Nanobody mutations against a pectinesterase inhibitor domain

The target is a pectinesterase inhibitor domain-containing protein from Fagales.

Target sequence: MKFAAFLIVLVLLQQYSLKEVGADLISDTCGKTDRSYLCAKYLRMDPRGASARDAKGLTRVSYEFVLDSATGTLSRVKNLITGSNDPALKKYLNMCSNFYATIVSDKVPNALKNLDSNSYVTAASLMSDAMFEAQMCERSFSIGPDVRRSPLTDKNTMVINLSDIAMHLTTSLP

Starting nanobody, numbered sequentially rather than by an antibody scheme: QVQLVETGGGLVQPGGSLRLSCTASGFTLIFSVLTWYRQAPGKQRELVAVIAFASGRTNYTDSVRGRFTISRDNTKNMVYLQMNSLKPEDTAVYYCNVFTSGSWGQGTQVTVSS

All structures and outcomes here are computed rather than measured, so real binding may differ.

1. Problem: What follows from mutating the binder's Thr35 to Val in CDR1? Solution: The modelled interaction gets much weaker, and the starting sequence remains the working design. Thr35 only grazes target Gln135, yet the variant has no reliable placement. Valine swaps a hydroxyl for a methyl, but so faint a contact does not explain the loss.

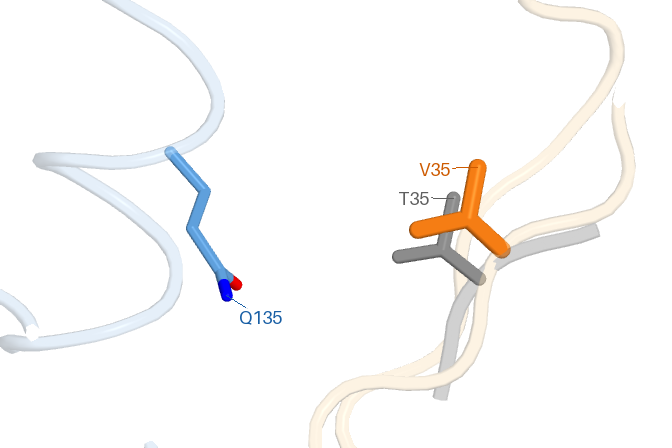
Thr35 to Val beside target Gln135, with the old side chain gray, the new one orange and the target blue. In every panel, a dashed line is a polar contact in that particular model; only those that persist from model to model count as bonds in the text.

2. Problem: How does Ser55 to Arg in the binder's CDR2 fare? Solution: It scores far below the working design. Serine hydrogen-bonds to target Asp129, while the arginine variant finds no dependable pose. Arginine could in principle pair with that acid, but may be too long for the site.

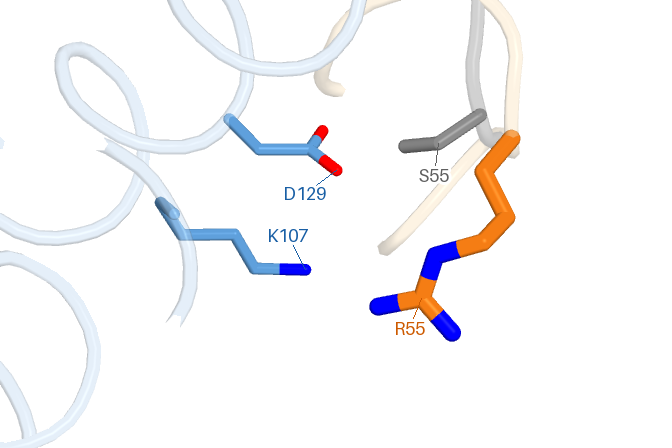
Ser55 to Arg, with target Lys107 and Asp129.

3. Problem: What does Val50 to Met in the binder's CDR2 do? Solution: It is predicted to stabilize the complex and enters the working design. Methionine keeps valine's contacts with target Phe132 and Met136 and also reaches Gln135 and Arg139. Binder Val33 now meets target Gln135 too. The longer, flexible side chain probably fills space that valine leaves open.

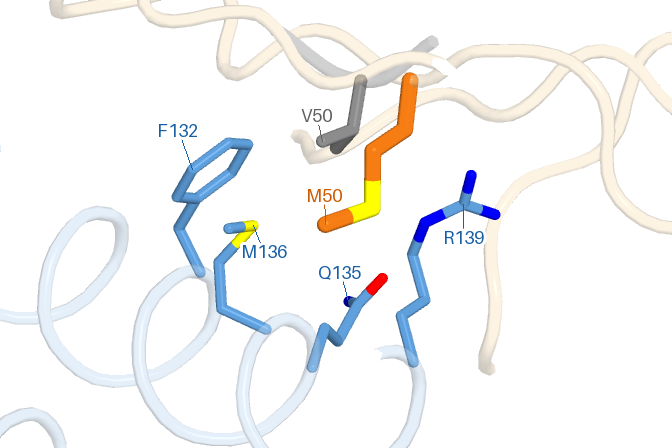
Val50 to Met, with target Phe132, Gln135, Met136 and Arg139.

4. Problem: What is the effect of Thr100 to Asp in the binder's CDR3? Solution: The mutation is computed to be highly unfavorable. Threonine hydrogen-bonds to target Arg35 and rests against Asp164, whereas aspartate holds no lasting contact, possibly because Asp164 repels it. Binder Asp62 also loses its backbone hydrogen bond with target Ile143 and its contact with Gly144.

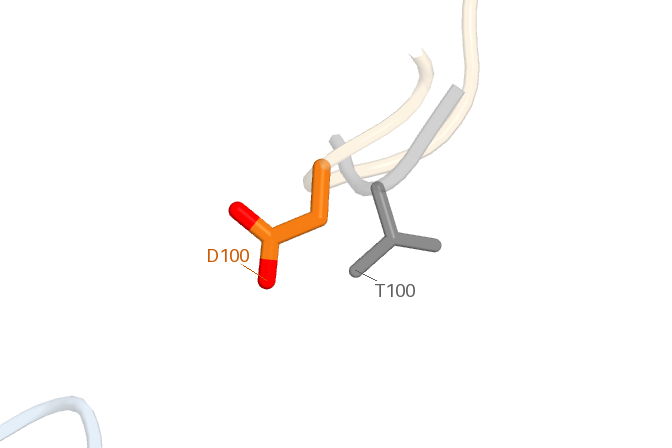
Close-up of Thr100 to Asp.

5. Problem: How does the complex respond to Phe31 to Thr in the binder's CDR1? Solution: A much weaker binder is expected. Phe31 lies against target Val121, Ala124, Ser125, Met167 and Thr171, and its backbone hydrogen-bonds to Ser128. Threonine keeps only Met167, adding packing and a hydrogen bond with target His168. Binder Asn59 gains target Phe132, but binder Met50 leaves target Arg139, and binder Thr61 and Asp62 lose their hydrogen bonds to target Ile143. Threonine seems too small to replace the ring.

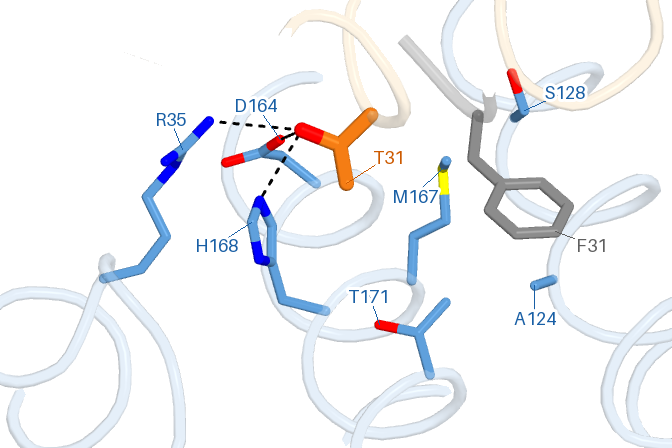
Phe31 to Thr, with target residues including Ala124, Ser128, Met167, His168 and Thr171.

6. Problem: What about Phe31 to Leu at the same binder position? Solution: The modelled interaction gets weaker. Leucine touches target Met167, His168 and Thr171 but gives up the contacts from Val121 to Ser128. Binder Thr61 and Asp62 again lose their hydrogen bonds to target Ile143, and the contact with target Gly144 goes. Hydrophobic character alone appears insufficient.

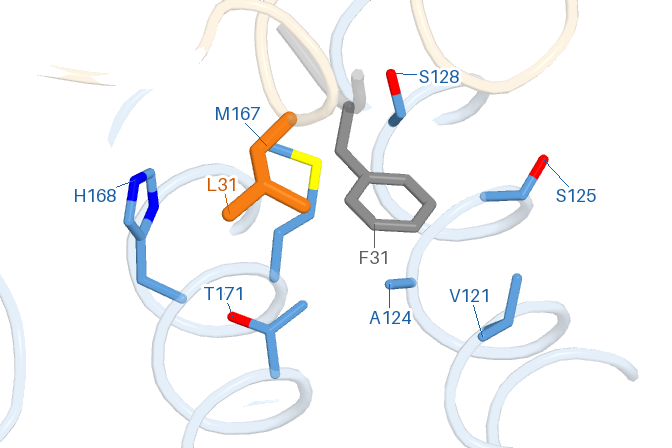
Phe31 to Leu, with target residues including Val121, Ser128, Met167, His168 and Thr171.

7. Problem: What comes of Ile51 to Val in the binder's CDR2? Solution: This variant scores below the working design. Either side chain merely brushes target Phe132, but binder Met50 loses its contact with target Arg139. The effect may be indirect, with isoleucine helping to position its neighbor.

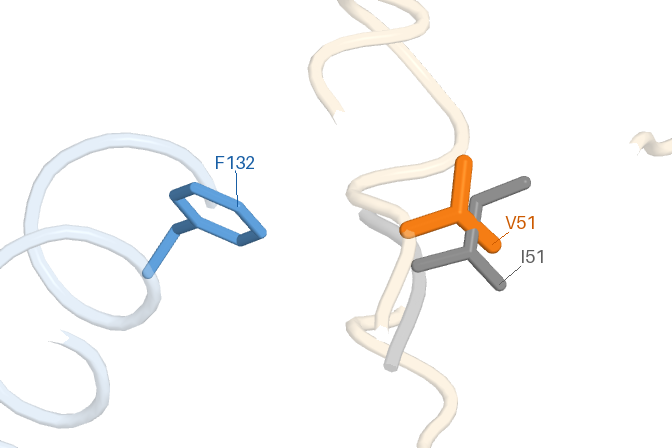
Ile51 to Val, with target Phe132.

8. Problem: How does Val33 to Lys in the binder's CDR1 fare? Solution: It is predicted to destabilize the complex greatly. Valine sits against target Met131, Phe132 and Gln135, and with lysine no trustworthy arrangement emerges. Burying a long, charged side chain on this largely nonpolar patch is probably costly.

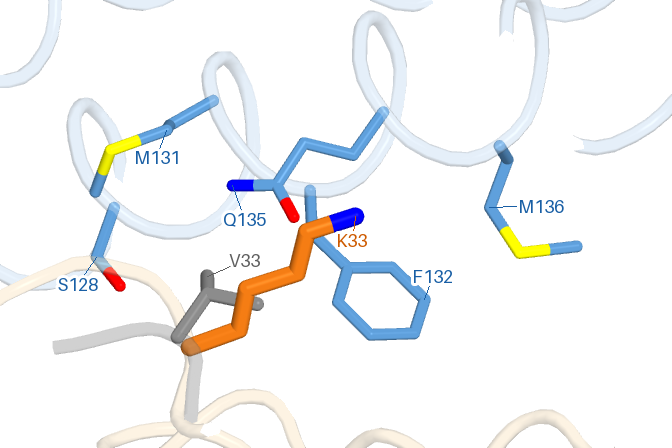
Val33 to Lys, with target Ser128, Met131, Phe132, Gln135 and Met136.

9. Problem: What about Val33 to Ile at the same binder position? Solution: The variant is expected to be a stronger binder and becomes the working design, retaining Met50. Isoleucine keeps target Met131 and Phe132 but drops Gln135, so the contacts alone do not explain the gain. Its extra carbon may fit the nonpolar surface more snugly.

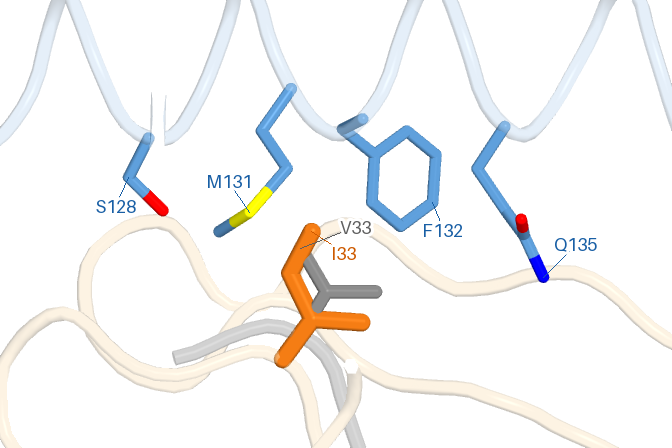
Val33 to Ile, with target Ser128, Met131, Phe132 and Gln135.

10. Problem: What does Arg57 to Phe in the binder's CDR2 do? Solution: The modelled interaction gets far weaker. Arginine lies along target Phe132 and forms a salt bridge with Glu133, while the variant cannot be placed with confidence. A ring could offer packing but no charge, which suggests that the salt bridge matters.

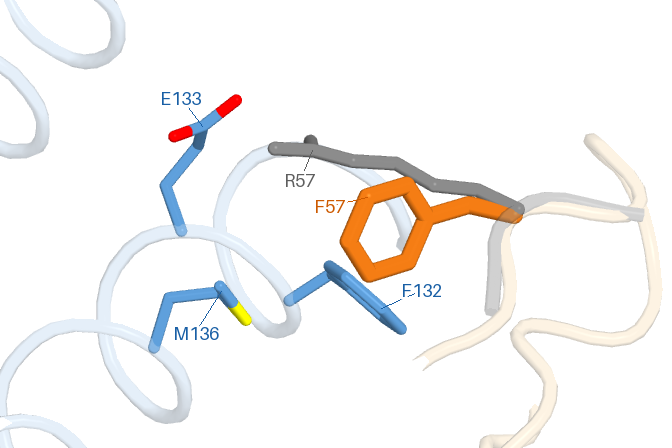
Arg57 to Phe, with target Phe132, Glu133 and Met136.

11. Problem: What follows from Asn59 to Ala in the binder's CDR2? Solution: The mutation is computed to be unfavorable. Asparagine touches target Met136 and Arg139, hydrogen-bonding to the latter, whereas alanine only rests against Phe132 and Met136. Binder Ala54 gains contact with target Ser125, and binder Thr100 gains packing against target Arg35 but loses a hydrogen bond to Asp164. The new packing apparently cannot repay the lost polar contacts.

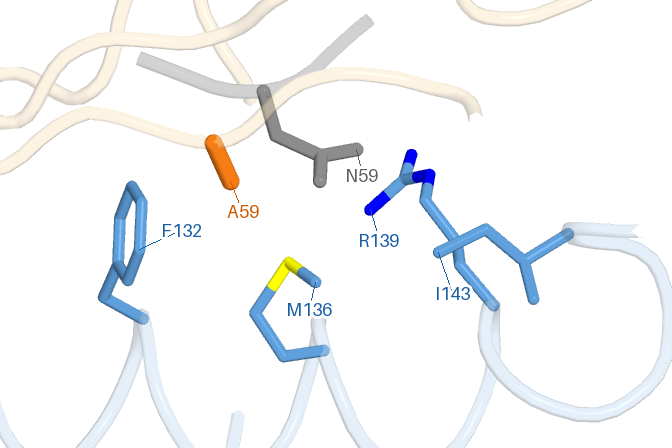
Asn59 to Ala, with target Phe132, Met136, Arg139 and Ile143.

12. Problem: How does Phe31 to Met in the binder's CDR1 compare? Solution: It scores far below the working design. Of the ring's target partners, only Ala124 and Met167 remain. Binder Asp62 leaves target Gly144, and binder Thr100 loses its hydrogen bonds to target Arg35 and Asp164. A flexible chain seems a poor substitute for a broad, rigid ring.

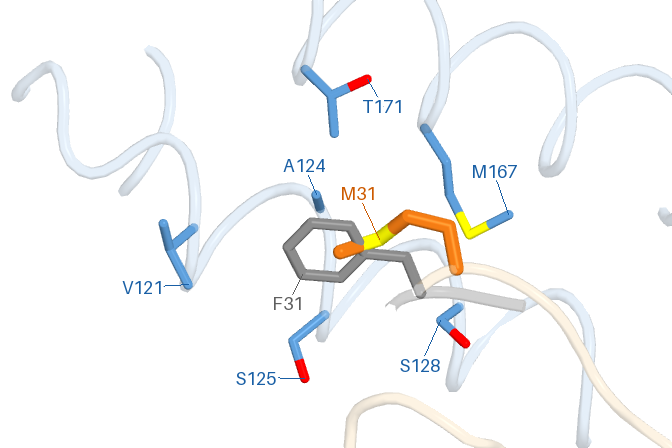
Phe31 to Met, with target Val121, Ala124, Ser125, Ser128, Met167 and Thr171.

13. Problem: And Phe31 to Tyr at that binder position? Solution: A weaker binder is expected, so Phe31 stays. Tyrosine preserves the packing against target Val121, Ala124, Met167 and Thr171 and the backbone hydrogen bond to Ser128, but loses Ser125. The ring appears to suit the site, while the added hydroxyl may be hard to accommodate.

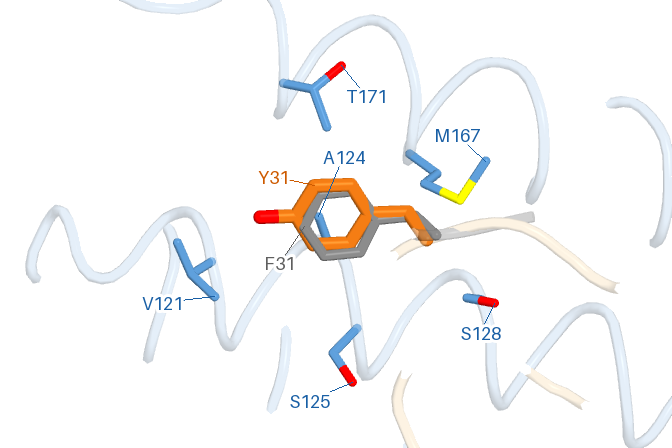
Phe31 to Tyr, with target Val121, Ala124, Ser125, Ser128, Met167 and Thr171.

14. Problem: What is the effect of Asn59 to Lys in the binder's CDR2? Solution: The mutation is predicted to destabilize the complex severely. Asparagine's contacts with target Met136 and Arg139 give way to an uncertain pose. Lysine cannot accept a hydrogen bond from Arg139 and probably brings a repelling positive charge close to it.

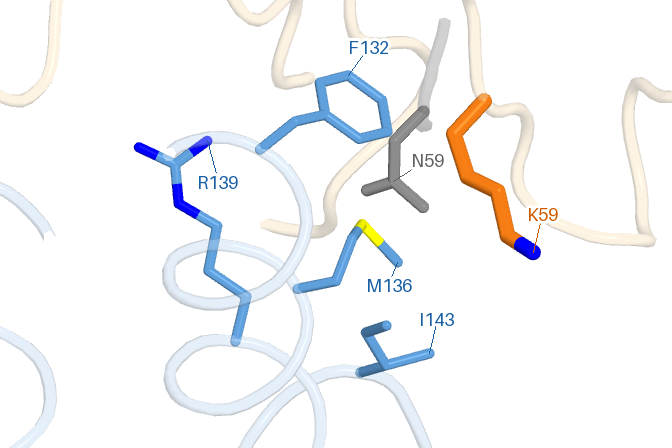
Asn59 to Lys, with target Phe132, Met136, Arg139 and Ile143.

15. Problem: What comes of Phe99 to Leu in the binder's CDR3? Solution: The modelled interaction gets much stronger, and Leu99 joins the working design. Leucine keeps the contacts with target Gln135 and Ile160 and adds Met131. Binder Thr61 shifts its hydrogen bond from the backbone of target Ile143 to Arg139. The smaller, branched side chain may settle against these helices more easily than a ring.

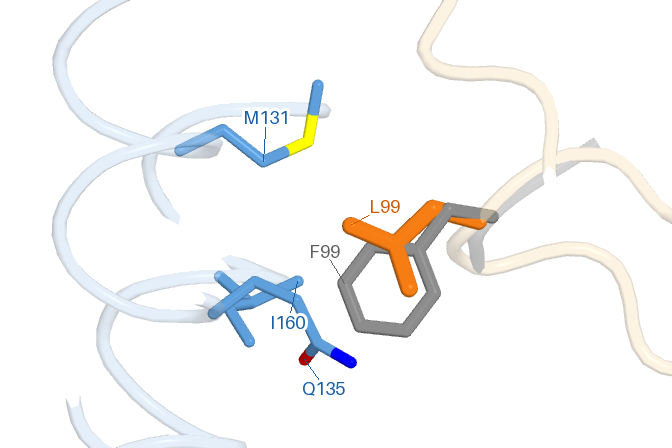
Phe99 to Leu, with target Met131, Gln135 and Ile160.

16. Problem: How does Arg57 to Trp in the binder's CDR2 fare? Solution: It is computed to be strongly unfavorable, so Arg57 stays. Arginine contacts target Phe132 and pairs with Glu133, whereas the tryptophan variant has no well-defined binding position. As with phenylalanine, aromatic surface seems unable to stand in for the positive charge.

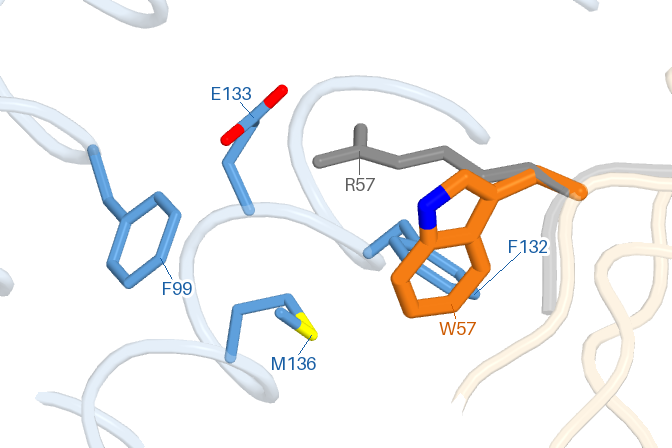
Arg57 to Trp, with the target's Phe99, Phe132, Glu133 and Met136.

The best design overall combines Val33 to Ile, Val50 to Met and Phe99 to Leu, and is expected to be a far stronger binder than the starting nanobody.

Final sequence: QVQLVETGGGLVQPGGSLRLSCTASGFTLIFSILTWYRQAPGKQRELVAMIAFASGRTNYTDSVRGRFTISRDNTKNMVYLQMNSLKPEDTAVYYCNVLTSGSWGQGTQVTVSS

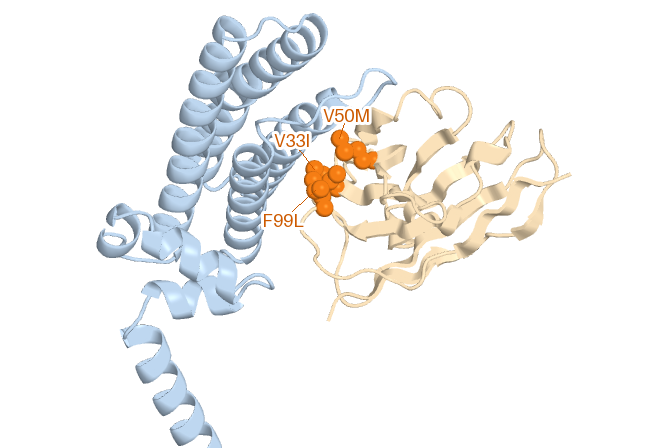
The whole final complex, with the target pale blue, the binder pale orange and the side chains that differ from the start as orange spheres.

For this target, the predictions favor well-fitted hydrophobic side chains against its helices. Binder position 31 does best with phenylalanine, spanning target Val121, Ala124, Ser125, Met167 and Thr171. The patch around target Met131, Phe132, Gln135, Met136 and Ile160 favors binder Ile33, Met50 and Leu99. Shape seems to count for more than bulk, since positions 33 and 50 improve with larger side chains and position 99 with a smaller one.

Around this core, the predictions favor specific polar partners: binder Arg57 for target Glu133, binder Asn59 for target Arg139, and binder Thr100 for target Arg35 and Asp164. In the binder's framework, Leu47 and Thr61 hydrogen-bond to target Arg139, and binder Asp62 meets the target loop at Ile143 and Gly144, though no variant tests these positions.

The predictions also favor keeping binder Thr35, Ile51 and Ser55, and avoiding lysine at 33 or 59, alanine at 59, aspartate at 100, aromatic rings at 57, and non-aromatic side chains or an added hydroxyl at 31.